# Mutations in an antibody Fv directed at a SnoaL-like domain-containing protein

The target was a SnoaL-like domain-containing protein: MSPFDGVSPEQFIADFMTSFTDEIVRGEEDPGPIVDRYYTPDMIQIADGVRIDRDKLIAHIRPVRKNLTHYRLEVHEALASGNRIAARFTLHGQMRKKAVATEVHFFGELAADGRMSRAHQLTRALPTGQGGQGGQPAPGKEEA

The starting Fv, numbered sequentially along each chain, was: VH: EVQLVESGGGLVQPGGSLRLSCAASGFSISYAIMTWVRQAPGKGLEWVSVIYPYGNAKYADSVKGRFTISRHNSKNTLFLQMNSLRAEDTAVYYCARRNHTGAFDVWGQGTTVTVSS VL: DIQMTQSPSSLSASVGDRVTITCRASQSIYDDLNWYQQKPGKAPKLLIFAASNLYTGAPSRFSGSGSGTDFTLTISSLQPEDFATYYCQQTYRSFPTTFGQGTKLEIK

Folding the sequences together gives this model.
Amino acid sequence: MSPFDGVSPEQFIADFMTSFTDEIVRGEEDPGPIVDRYYTPDMIQIADGVRIDRDKLIAHIRPVRKNLTHYRLEVHEALASGNRIAARFTLHGQMRKKAVATEVHFFGELAADGRMSRAHQLTRALPTGQGGQGGQPAPGKEEA
Amino acid sequence: EVQLVESGGGLVQPGGSLRLSCAASGFSISYAIMTWVRQAPGKGLEWVSVIYPYGNAKYADSVKGRFTISRHNSKNTLFLQMNSLRAEDTAVYYCARRNHTGAFDVWGQGTTVTVSS
Amino acid sequence: DIQMTQSPSSLSASVGDRVTITCRASQSIYDDLNWYQQKPGKAPKLLIFAASNLYTGAPSRFSGSGSGTDFTLTISSLQPEDFATYYCQQTYRSFPTTFGQGTKLEIK
């Protein structure tokens, strides 16, 4: 059975990312149990060339919990085959009263129980336009 | 076609219990954020409860400790167990799906719960 | 909880009129506001999400605007099928979520 049986890949990635972010932000629960509900114990994520295991993921999400006051996910496209998913989406948020937006190109692999076991992503900071030109452009040219 | 269909409403005395069901078709509830919303006669909409993928749940203060949301993934069905019912719980109960924009994009037709002596 | 206050509580208008309904939040909710239409005996239907985005299949005569604390739903040319009750809903930080008390729109 595909983990995506009866679920569009866009719906799955939206639900997964939105739910995880919401649980991380909305309480005082220790991040470890939250990560364990969404990721396998032996998870590996490669993000912008950096290898992230479970413990590093927990460490990366602690500043998000502290500082993120608003967030919204915008899914652009997604595809799935077997237990693999690929997606492009943007995370919009507010960090310490500053608007941020990050475009993500994501490849993931699910275990049979629906938890993420592998992930690979590239990210690009997007301009947010606060009080003038705000963000960093992508490696391509935006000012032309 | 995406659908939600509620059932299990009825007449119950104060202090009684009911279990509401919400059968989903056209999508899987396993990974969806699912909610219950109620509407008392002639009144507005009131959020009751939410369940996340993998079972984390939250409740409105008015129902904490009395209501339990759950789901059965292989039946593609959402439940609301309502205990210690009170007259103010009288309402039409809707199940709804929250989509990736944060909006409730799919609603059932509702099931009526009446709590009366 | 974040309180959502709608104005007016009810109004009557004629077919073809431009109608405006407002919703005010007790604190900034950024653009995390949705609008729903509910006809008697029916479930609510999503019209607008994230303050200003028309939901797929909703009539283009509906539009939303606003951010922060003040939001507006506009019907550019009222049709007979638009008599209903309209609810705003805040979803700032997801849950708990709250709805406005509703605005009943009656067609003259």

All structures and effects were computed, by comparing predicted interfaces, and none was measured.

## Heavy Y31L

With heavy Y31L applied, predicted binding was reduced. The CDR-H1 tyrosine had rested against target F12 and G114, whereas leucine kept F12 but exchanged G114 for V7. The smaller side chain may have covered this patch less well than a ring.

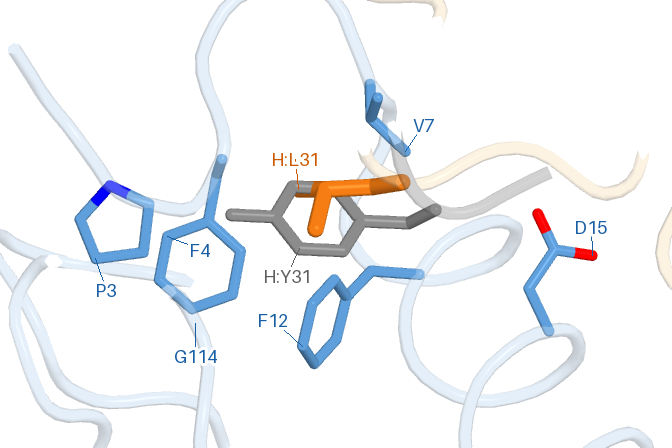
Heavy Y31L near target V7, F12 and G114, with the old side chain gray, the new one orange and target residues blue. Only one of the repeated predictions is pictured each time, with dashes for its possible hydrogen bonds; the text goes by what most predictions agree on, which may be fewer bonds.

## Light Y30W

When light Y30W was applied, modelled binding remained about the same. Tryptophan preserved this CDR-L1 position's packing against target H70 and Q94 and also reached P137. Elsewhere, light D32 gained a salt bridge to target R72, and heavy Y31 gained contacts with target P3 and V7. Either ring appeared adequate, and tyrosine was retained.

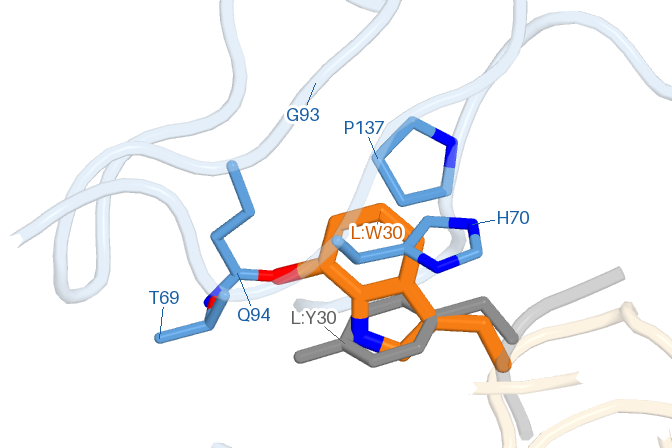
Light Y30W with target H70, Q94 and P137.

## Light F95I

In this binder, light F95I lowered predicted binding. The backbone of the CDR-L3 phenylalanine had formed a hydrogen bond with target R26, whereas isoleucine only packed against that residue. Since both amino acids offer the same backbone groups, the branched side chain may have altered how the loop sat.

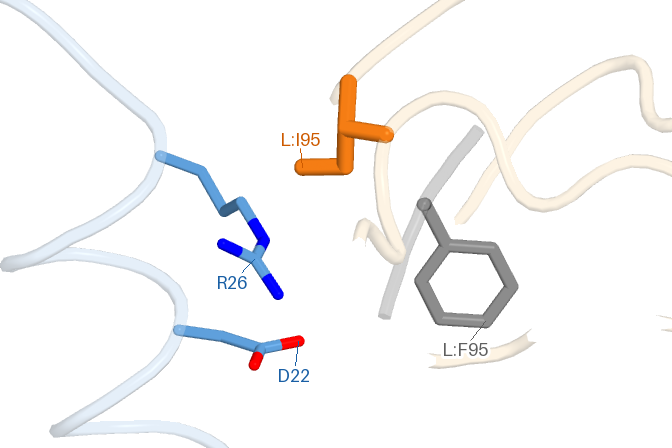
Light F95I with target D22 and R26.

## Heavy S28T

Following heavy S28T, the Fv was expected to bind about as well as the best design so far. The CDR-H1 serine had shared a main-chain hydrogen bond with target G6, while threonine only grazed D5 and V7. Heavy Y31 gained a hydrogen bond to the target P3 backbone and light Y92 lost its bond to T69, so small changes may have cancelled. Serine was kept.

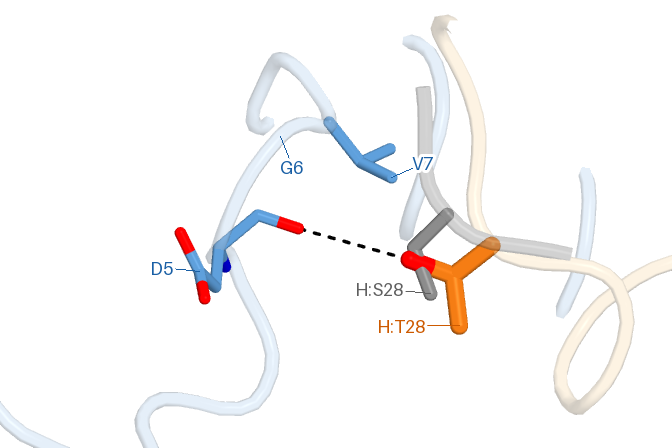
Heavy S28T with target D5, G6 and V7.

## Light F95E

The computed effect of light F95E on binding was a reduction. Despite the nearby positive charge of target R26, glutamate made no stable contact. Heavy Y52 also lost its packing against target D22, and light S94 its hydrogen bond to it. Together with the isoleucine result, this suggested that the phenylalanine ring helped to position CDR-L3.

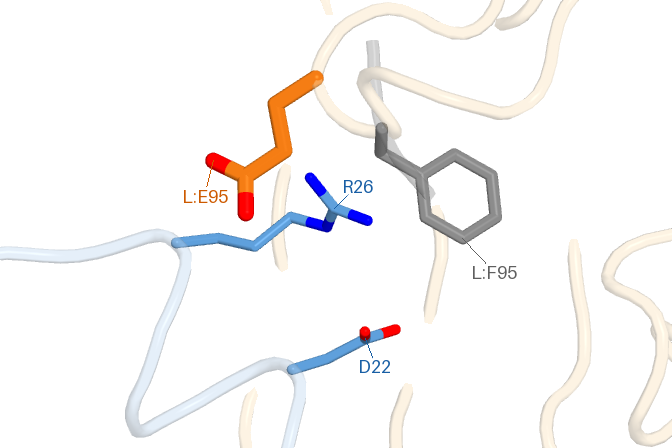
Light F95E with target D22 and R26.

## Light D32L

With light D32L applied, predicted binding fell sharply. The CDR-L1 aspartate had formed a hydrogen bond with target H70, close to R72. Leucine can neither make that bond nor complement an arginine's charge, which may explain the loss, although the variant could not be placed reliably on the target.

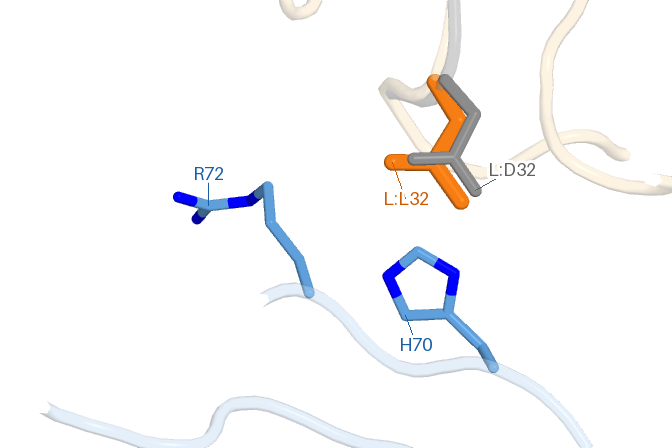
Light D32L, overlaid on the earlier design's pose, with target H70 and R72.

## Heavy Y52K

When heavy Y52K was applied, modelled binding weakened greatly. The CDR-H2 tyrosine had lain against S19, D22 and E23 on a target helix and formed a hydrogen bond with D22. Lysine might seem suited to these acidic residues, yet no dependable complex emerged. The broad ring and its hydroxyl probably mattered more than charge pairing.

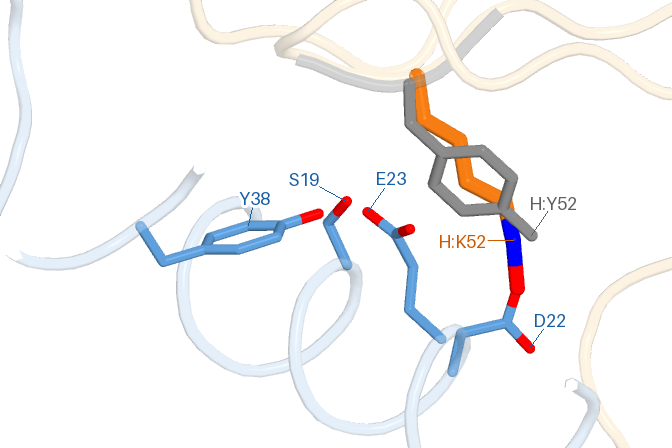
Heavy Y52K with target S19, D22 and E23.

## Heavy P53I, heavy Y54E and light Y92N

In this binder, heavy P53I, heavy Y54E and light Y92N together caused a large drop in predicted binding. Heavy P53 had touched target S19, and heavy Y54 had packed against target R37 and Y38 while hydrogen bonding to the G114 backbone. Light Y92 had engaged target T69 and H70. The variant's position was uncertain, and no single mutation could be blamed.

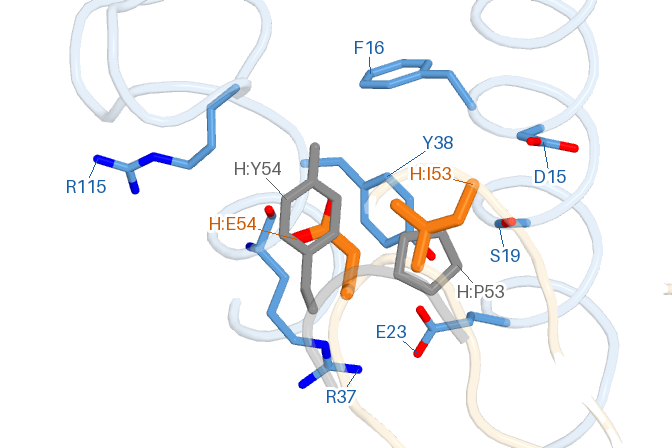
Heavy P53I and Y54E, overlaid on the earlier design's pose, with target S19, R37 and Y38.

## Heavy Y54D

Following heavy Y54D, the Fv was expected to bind far more weakly than the best design so far, and it adopted no reliable orientation. Aspartate was presumably too short to replace tyrosine's packing against target R37 and Y38 or its hydrogen bond to G114. A negative charge near target R37 and R115 did not appear to compensate.

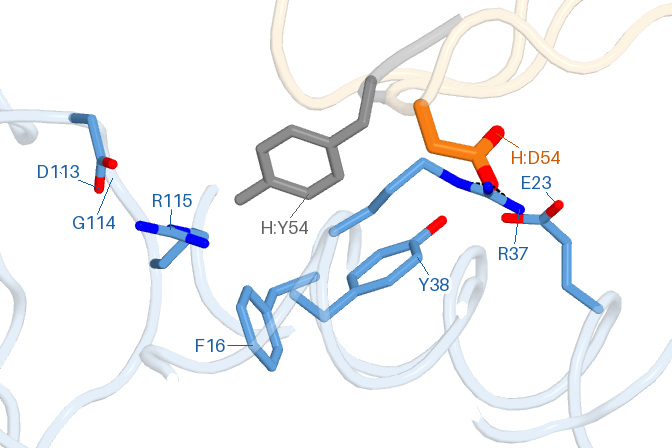
Heavy Y54D with target R37, Y38, G114 and R115.

## Heavy P53D, N56V and R97K

The computed effect of heavy P53D, N56V and R97K on binding was a large reduction. The mutations put a charge in place of the proline beside target S19, removed the asparagine that hydrogen bonded to target E23, and replaced a CDR-H3 arginine that only brushed target Q11. Both poorly ranked combinations had lost proline 53, which may shape CDR-H2, but neither isolated it or yielded a trustworthy complex.

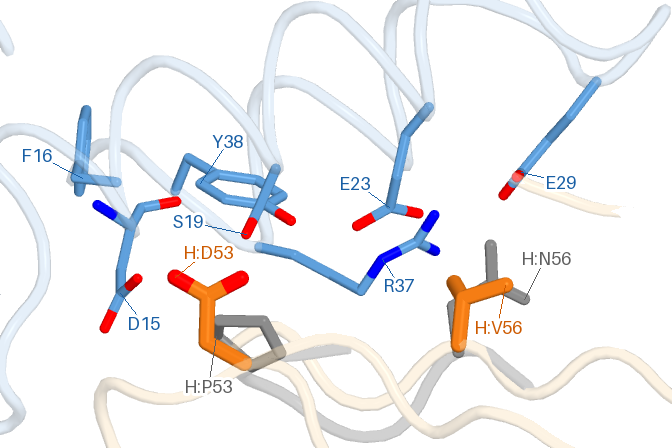
Heavy P53D and N56V, overlaid on the earlier design's pose, with target S19 and E23.

## Heavy A32R, heavy N56G and light Y92H

With heavy A32R, heavy N56G and light Y92H applied, predicted binding was enhanced, and all three were carried forward. In CDR-H1, alanine had scarcely reached target Q11 and D15, whereas arginine packed against both and formed a salt bridge with D15. Heavy G56 gave up the hydrogen bond to target E23, and light H92 lost tyrosine's hold on target T69 and H70. Heavy Y54 gained packing against target R115. The salt bridge was a plausible source of the gain, but the step did not separate the mutations.

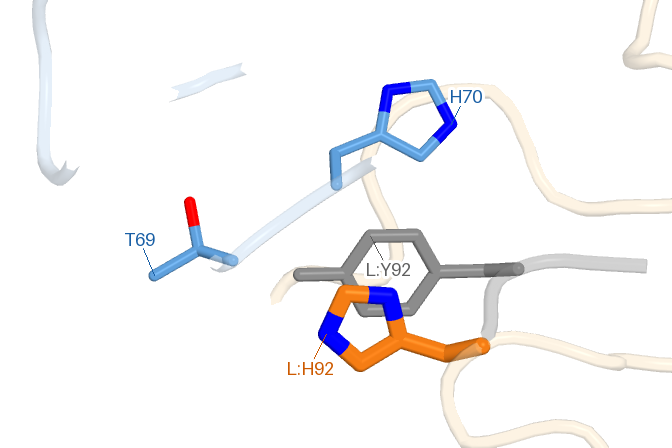
Light Y92H with target T69 and H70.

## Heavy Y54W

When heavy Y54W was applied, modelled binding weakened greatly, leaving no credible complex. Tyrosine had by then been nested among target F16, R37, Y38, G114 and R115, still bonded to the G114 backbone. Since the larger ring fared poorly, as aspartate had, the site seemed to need tyrosine's particular shape and hydroxyl.

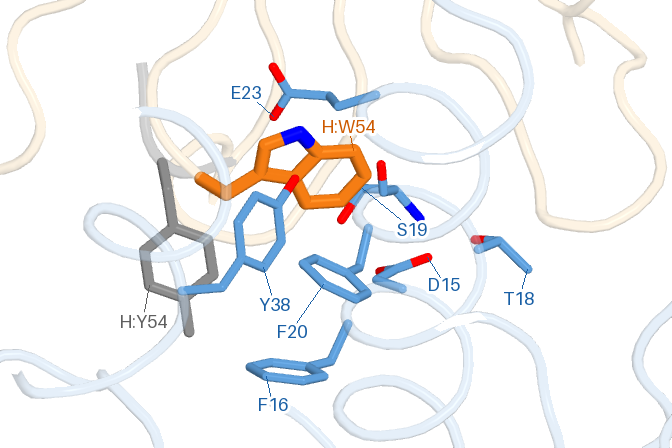
Heavy Y54W, overlaid on the earlier design's pose, with target F16, S19 and Y38.

## Heavy K58Y

In this binder, heavy K58Y boosted predicted binding and was adopted. The CDR-H2 lysine, which in the starting design lay near the like charge of target R26, had been making only glancing contact with G27. Tyrosine packed against target E23 and formed a hydrogen bond with it, perhaps restoring what was lost with heavy N56. Heavy H100 also gained contact with target T18, while heavy R32 packed less against target D15.

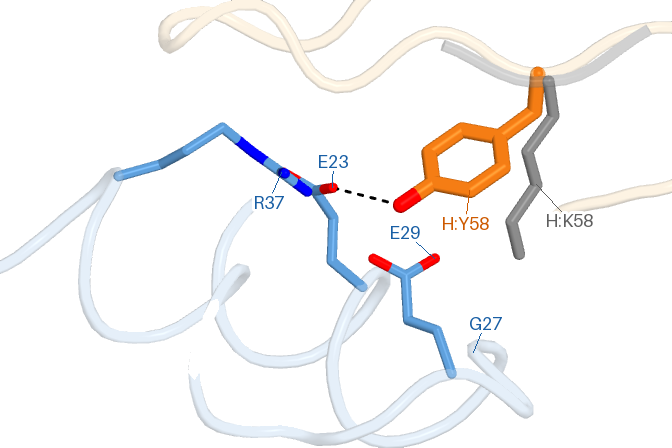
Heavy K58Y with target E23, G27 and E29.

## Light S94P

Following light S94P, the Fv was expected to bind better than the best design so far, and the mutation was kept. Serine had formed hydrogen bonds with target D22 and Y71, whereas proline simply packed against D22 and R26. The backbone hydrogen bond to target R26 passed from light F95 to light H92, F95 settled against target G27, and light R93 lost its bond to target L68. Proline may have fixed CDR-L3 in a shape that outweighed the lost bonds.

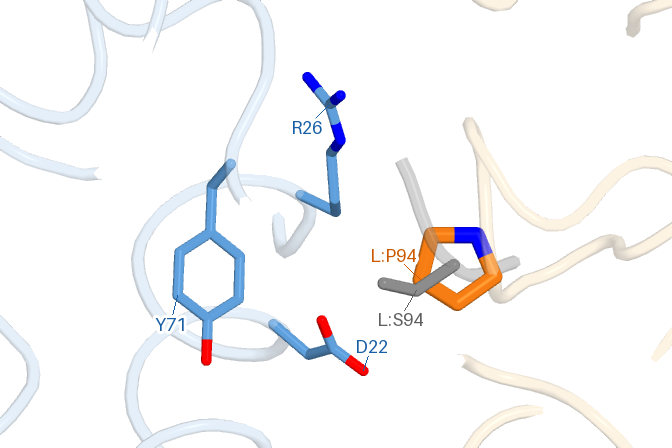
Light S94P with target D22, R26 and Y71.

## The resulting design and the target's preferences

The best design overall carried heavy A32R, N56G and K58Y with light Y92H and S94P. Its interface was modelled with confidence, and its predicted binding was far better than at the start.

Its sequence was: VH: EVQLVESGGGLVQPGGSLRLSCAASGFSISYRIMTWVRQAPGKGLEWVSVIYPYGGAYYADSVKGRFTISRHNSKNTLFLQMNSLRAEDTAVYYCARRNHTGAFDVWGQGTTVTVSS VL: DIQMTQSPSSLSASVGDRVTITCRASQSIYDDLNWYQQKPGKAPKLLIFAASNLYTGAPSRFSGSGSGTDFTLTISSLQPEDFATYYCQQTHRPFPTTFGQGTKLEIK

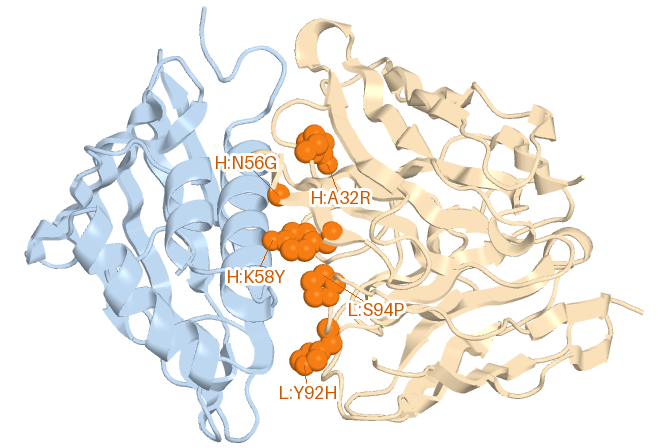
The final complex, with the target pale blue, the binder pale orange and side chains that differ from the start as orange spheres.

The predictions favored tyrosines on the heavy chain: Y52 against target S19, D22 and E23, Y54 beside target R37, Y38 and G114, Y58 at target E23 and E29, and Y31 over target F12. Heavy R32 and R98 paired with target D15 and D22, respectively, although neither was tested alone.

On the light chain, the predictions favored aspartate at 32, facing target H70 and R72, and accepted either tyrosine or tryptophan at 30. Proline at 94 and phenylalanine at 95 suited the surface around target D22 and R26.

The changes to avoid, by these predictions, were trading an interface ring for an aliphatic or charged side chain, enlarging heavy Y54, and making light D32 nonpolar. An opposite charge nearby on the target did not make up for a lost aromatic ring in any step that tried it.